Antibody Variants Against Cas2

The target was the CRISPR-associated endonuclease Cas2 from Gammaproteobacteria.

Target sequence: MDKPLWLISYDVSHPKRLRRIYQYCSQNGWPLQKSVFVFALNKAEKAQACQELIDLLDSDEDKLLCIPFNPTAGSFHLMPPTDLVIAHDDPRLARFVQ

Starting antibody Fv, numbered sequentially along each chain: VH: EVQLQESGAELMKPGASVKISCKATGYTSTAYVIEWIKQRPGHSLEWIGEIFPALGSVYYNEKVKGKVTFTADASSNTAYMQLSSLTSEDSAVYYCARNNYNDDYWGQGTTLTVSS VL: DIELTQSPATLSVTPGDSVSLSCRASQSVKSFLHWYQQKSHESPRLLIKYANRLMSGIPSRFSGSGSGTDFTLSINSVETEDFGVYFCQQDNEYPDTFGGGTKLDIK

All structures here were predicted, and every binding outcome was inferred from them rather than measured.

The first round combined heavy-chain p.Ala31Ser and p.Tyr101Gly with light-chain p.Phe32Tyr, and was a large setback for predicted binding. Heavy-chain Tyr101 had rested against target Gln23, Tyr24 and Leu56, and light-chain Phe32 against target Arg20 and Leu56, while heavy-chain Ala31 only grazed the surface. The variant could not be placed reliably on the target. Removing the Tyr101 ring was a plausible cause, but the swaps were not separated. The starting design remained the incumbent, the best so far and the parent of the next variant.

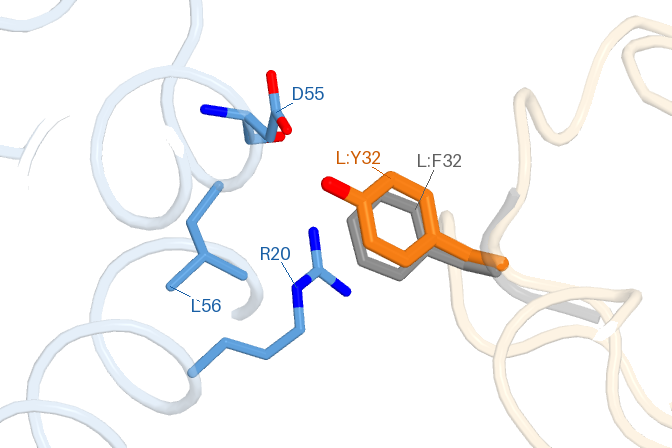
Light-chain p.Phe32Tyr, overlaid on the earlier pose, with the old side chain gray, the new one orange, and target Arg20, Asp55 and Leu56 blue. Only one of the repeated predictions is pictured each time, with dashes for its possible hydrogen bonds; only those that persist from model to model count as bonds in the text.

Compared with the incumbent, the binder carrying heavy-chain p.Tyr32Gln and p.Phe52Asp showed a loss of predicted affinity. Heavy-chain Tyr32 had only brushed target Gln23, whereas heavy-chain Phe52 had covered target Arg19, Tyr22 and Gln23. No dependable pose emerged. A small, charged aspartate was probably a poor substitute for that broad ring, even near an arginine, although either swap could have contributed.

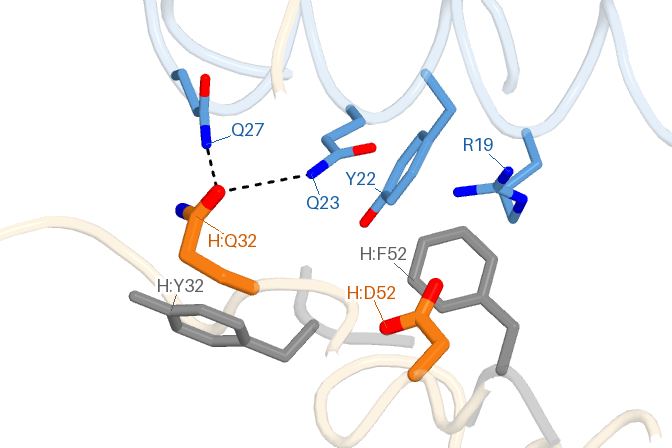
Heavy-chain p.Phe52Asp and p.Tyr32Gln with target Arg19, Tyr22, Gln23 and Gln27.

The heavy-chain p.Asn99Lys variant was predicted to perform far better than the incumbent, and replaced it. Both residues at this CDR-H3 position made a backbone hydrogen bond to target Gln23, so the direct contact did not explain the gain. Elsewhere, heavy-chain Ala31 settled against target Tyr22 and heavy-chain Tyr101 against target Glu52, suggesting that lysine helped indirectly by adjusting how the loops sat.

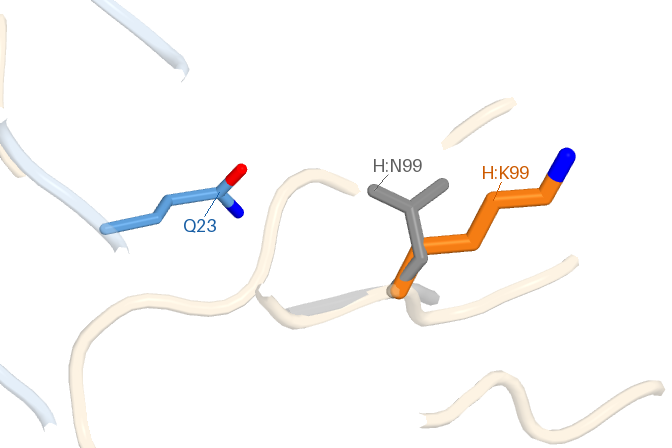
Heavy-chain p.Asn99Lys with target Gln23.

Introduced into this binder, heavy-chain p.Phe52Leu was a setback for modelled binding. Leucine kept the contact with target Arg19 but lost those with target Tyr22 and Gln23, and heavy-chain Ala31 lost a backbone hydrogen bond to that glutamine. New contacts from heavy-chain Val33 and Tyr101 did not compensate. Hydrophobicity alone seemed insufficient at this CDR-H2 position, where a flat ring could span neighbouring turns of the target helix.

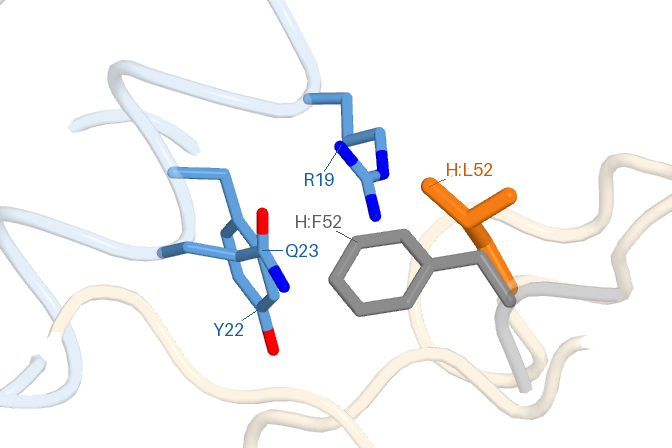
Heavy-chain p.Phe52Leu with target Arg19, Tyr22 and Gln23.

The binder carrying heavy-chain p.Asn100Tyr showed essentially no change in computed affinity. Asparagine had made glancing contact with target Gln23 and Gln27, and tyrosine merely skimmed Gln23. The larger side chain apparently found no new surface to cover, and the swap was not kept.

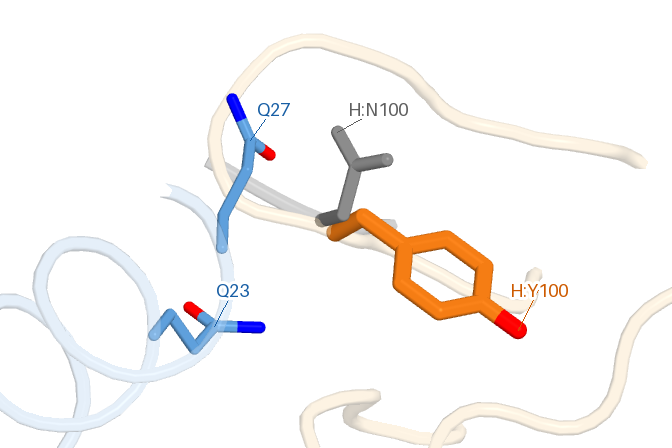
Heavy-chain p.Asn100Tyr with target Gln23 and Gln27.

A variant pairing heavy-chain p.Tyr101Gln with light-chain p.Asp91Leu performed far worse than the incumbent in the predictions. Heavy-chain Tyr101 had lain against target Gln23, Tyr24, Glu52 and Leu56, hydrogen bonding to Glu52. Light-chain Asp91 had touched target Lys16 and made a backbone hydrogen bond to target Arg20. With both sites changed and the new pose uncertain, neither swap could be blamed alone, though glutamine offered little of tyrosine's nonpolar surface.

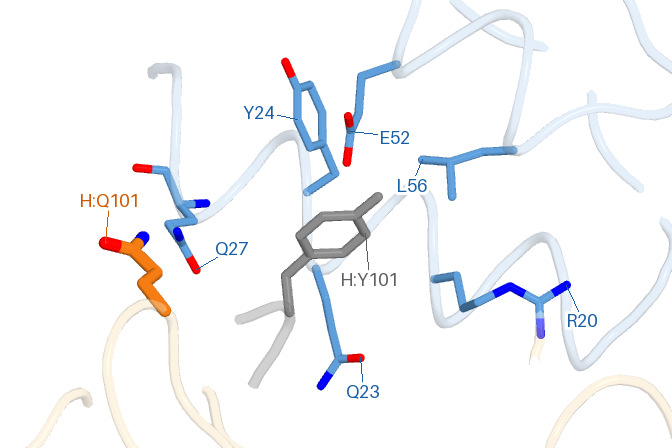
Heavy-chain p.Tyr101Gln, overlaid on the earlier pose, with target Gln23, Tyr24, Glu52 and Leu56.

On its own, light-chain p.Phe32Trp was a large setback for predicted binding. Phenylalanine had fitted against target Arg20 and Leu56, but the tryptophan variant had no well-defined position on the target. Since aromatic character was preserved, the likeliest inference was that the bulkier double ring did not fit this CDR-L1 site.

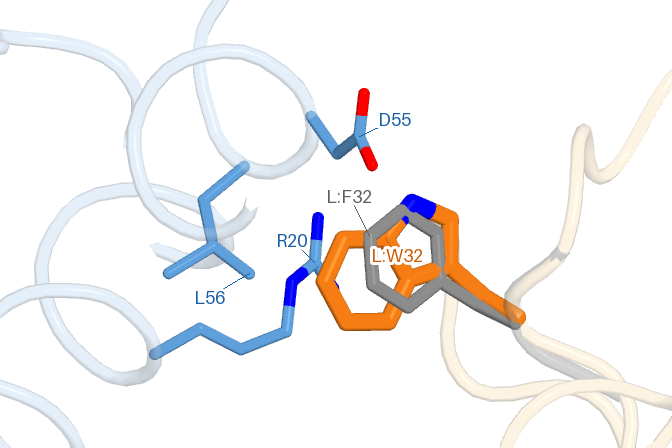
Light-chain p.Phe32Trp, overlaid on the earlier pose, with target Arg20, Asp55 and Leu56.

Relative to the incumbent, the binder carrying heavy-chain p.Val33Ile showed a large loss of expected affinity. Valine had sat against target Arg19, and isoleucine reached target Gln23 as well, while light-chain Lys30 came close to the like-charged target Arg17. Crowding by the extra carbon or repulsion between those charges may have mattered, but the contacts did not clearly account for so large a loss.

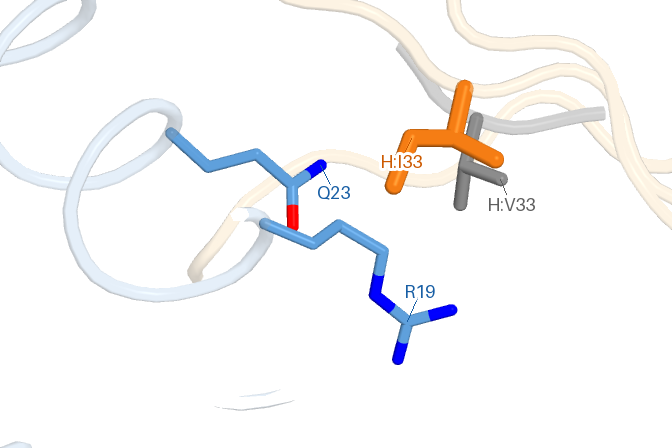
Heavy-chain p.Val33Ile with target Arg19 and Gln23.

The heavy-chain p.Tyr101Trp variant was modelled as binding worse than the incumbent. Tryptophan kept tyrosine's neighbours, reached target Arg20 and hydrogen bonded to target Gln27, but gave up the hydrogen bond to target Glu52. Contacts also shifted in both chains: light-chain Phe32 left target Leu56, and light-chain Lys30 paired with target Asp58 while nearing target Arg17. The larger ring seemed to win local contact at the expense of overall fit.

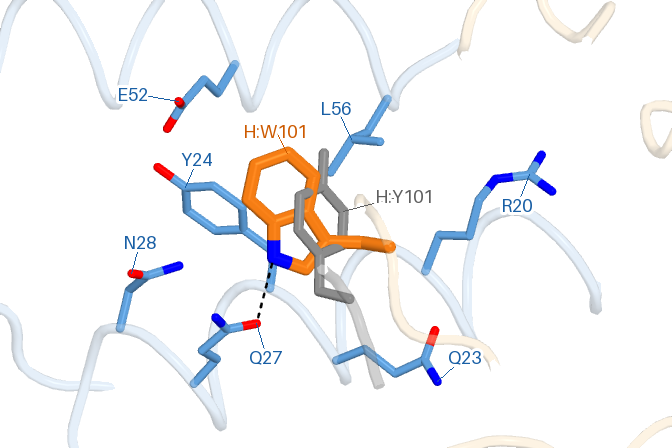
Heavy-chain p.Tyr101Trp with target Arg20, Gln23, Tyr24, Gln27, Glu52 and Leu56.

In the next round, heavy-chain p.Asn102Tyr was an improvement for predicted binding and was carried forward. Asparagine had scarcely reached target Gln27. Tyrosine lay along target Gln27 and Asn28 and hydrogen bonded to the latter, while heavy-chain Tyr101 gained a backbone hydrogen bond to target Gln27. A long side chain offering both a flat face and a polar tip plausibly suited these amides.

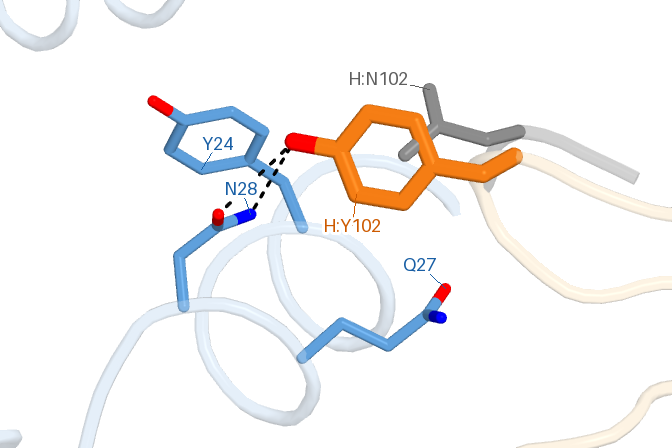
Heavy-chain p.Asn102Tyr with target Tyr24, Gln27 and Asn28.

The binder carrying light-chain p.Asn92Asp and p.Glu93Asp showed about the same computed affinity as the new incumbent. Light-chain position 92 stayed in marginal contact with target Lys16 and Arg20, and position 93 exchanged a faint touch on target Lys16 for a hydrogen bond to target His14. That bond, perhaps competing with water, brought no evident benefit, and the incumbent stood.

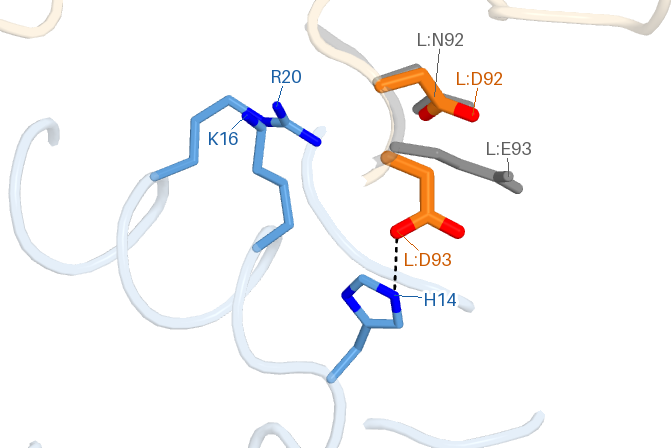
Light-chain p.Asn92Asp and p.Glu93Asp with target His14, Lys16 and Arg20.

A variant combining heavy-chain p.Ile34Ser with light-chain p.Asn92Asp and p.Glu93Asp was predicted to perform better than the incumbent, and all three swaps were kept. The aspartates behaved much as before, so comparison with the previous round pointed to the serine, at least in their company. Neither isoleucine nor serine held a steady contact with the target. However, heavy-chain Glu35 gained a salt bridge to target Arg19, and heavy-chain Ala31 and Tyr101 reached target Gln27 and Arg20, respectively. The smaller residue may have let its neighbours reposition.

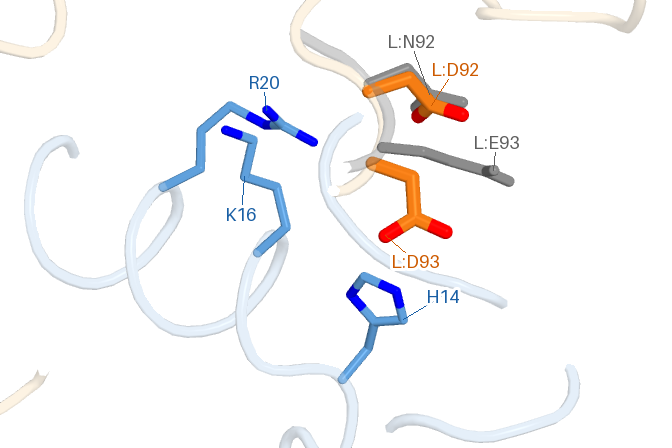
Light-chain p.Asn92Asp and p.Glu93Asp in the three-swap variant, with target His14, Lys16 and Arg20.

Introduced together, heavy-chain p.Tyr102Thr and light-chain p.Ser31Lys and p.Asp92Asn were neutral for modelled binding and were not adopted. Heavy-chain Thr102 hydrogen bonded to target Gln27 but lost tyrosine's hold on target Asn28. Light-chain Lys31 formed a salt bridge to target Glu52 where serine had made no lasting contact, and light-chain position 92 stayed peripheral. Gains and losses may have cancelled.

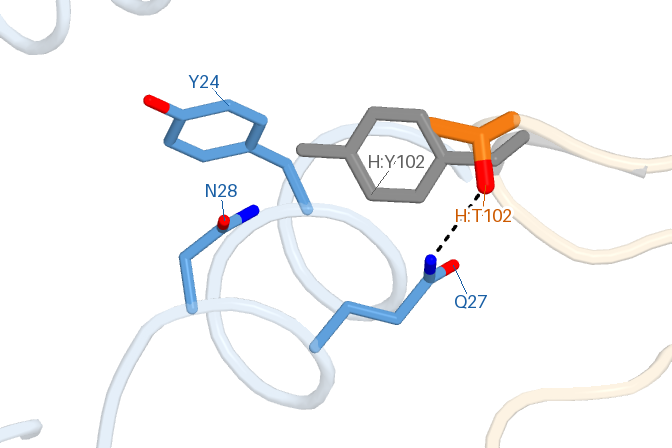
Heavy-chain p.Tyr102Thr with target Tyr24, Gln27 and Asn28.

Compared with the incumbent, the binder carrying light-chain p.Phe32Arg showed a loss of predicted affinity. Arginine hydrogen bonded to the backbone of target Asp55 and Leu57, but gave up the ring's packing against target Arg20 and Leu56 and put a positive charge beside Arg20. The salt bridge from heavy-chain Glu35 to target Arg19 also disappeared. Together with the tryptophan result, this suggested a site suited to an uncharged ring of moderate size.

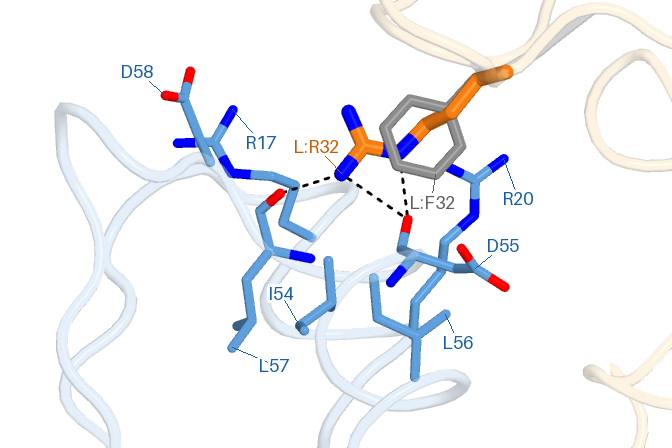
Light-chain p.Phe32Arg, with the old binder overlaid on the new pose, beside target Arg20, Asp55, Leu56 and Leu57.

The variant with heavy-chain p.Tyr32Ser and light-chain p.Asp91Ala performed better in the predictions and became the incumbent. Heavy-chain position 32 only brushed target Gln23 before and after. Light-chain Ala91 kept the backbone hydrogen bond to target Arg20 and added one to target Lys16. Light-chain Asp92 also gained a backbone hydrogen bond to target Arg20, and heavy-chain Asn100 a hydrogen bond to target Gln27. Smaller side chains may have let the loops sit closer, although neither swap was tested alone.

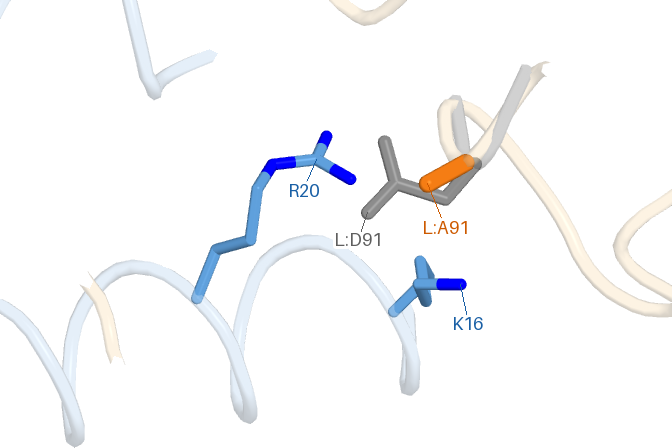
Light-chain p.Asp91Ala with target Lys16 and Arg20.

Introduced into that binder, heavy-chain p.Tyr101Phe with light-chain p.Phe32Lys and p.Ala91Thr was a setback for expected binding. Lacking the hydroxyl, heavy-chain Phe101 no longer touched or hydrogen bonded to target Glu52. Light-chain Lys32 reached the backbone of target Asp55, but lost target Leu56 and placed a like charge against target Arg20. Light-chain Thr91 lost the backbone bond to target Lys16. Each swap thus had a plausible cost, and their shares could not be separated.

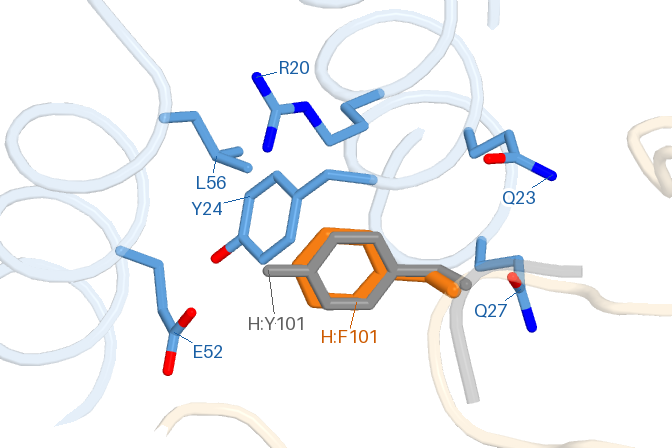
Heavy-chain p.Tyr101Phe with target Gln23, Tyr24, Gln27, Glu52 and Leu56.

The best design overall therefore carried heavy-chain p.Tyr32Ser, p.Ile34Ser, p.Asn99Lys and p.Asn102Tyr, with light-chain p.Asp91Ala, p.Asn92Asp and p.Glu93Asp. It was predicted to bind far better than the starting design, with a confidently modelled interface.

Final sequence: VH: EVQLQESGAELMKPGASVKISCKATGYTSTASVSEWIKQRPGHSLEWIGEIFPALGSVYYNEKVKGKVTFTADASSNTAYMQLSSLTSEDSAVYYCARKNYYDDYWGQGTTLTVSS VL: DIELTQSPATLSVTPGDSVSLSCRASQSVKSFLHWYQQKSHESPRLLIKYANRLMSGIPSRFSGSGSGTDFTLSINSVETEDFGVYFCQQADDYPDTFGGGTKLDIK

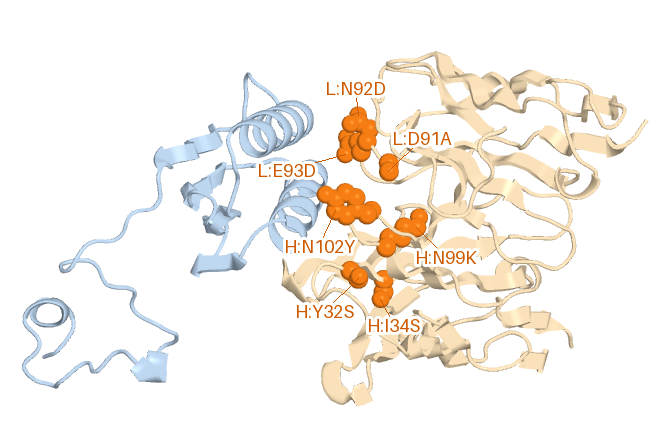
The whole final complex, with the target pale blue, the binder pale orange and side chains that differ from the start as orange spheres.

Overall, the predictions favored aromatic side chains of particular sizes on the target's helical face. These were heavy-chain Phe52 across target Arg19, Tyr22 and Gln23, heavy-chain Tyr101 against target Tyr24 and Leu56 with a hydrogen bond to target Glu52, and light-chain Phe32 against target Arg20 and Leu56. Heavy-chain Tyr102 usefully extended the interface to target Gln27 and Asn28, though it was replaceable alongside other swaps. Acidic residues met the target's basic ones: heavy-chain Glu35 and Glu50 paired with target Arg19, and light-chain Asp92 and Asp96 with target Arg20 and Lys16, respectively.

The predictions also favored heavy-chain Lys99 and Ser34, apparently for indirect support, and the small heavy-chain Ser32 and light-chain Ala91 as a pair. They disfavored removing the ring at heavy-chain position 52, enlarging heavy-chain Val33 or Tyr101, and putting extra bulk or positive charge at light-chain position 32. Where a side chain already fitted this target, preserving its shape was favored over reaching for more contacts.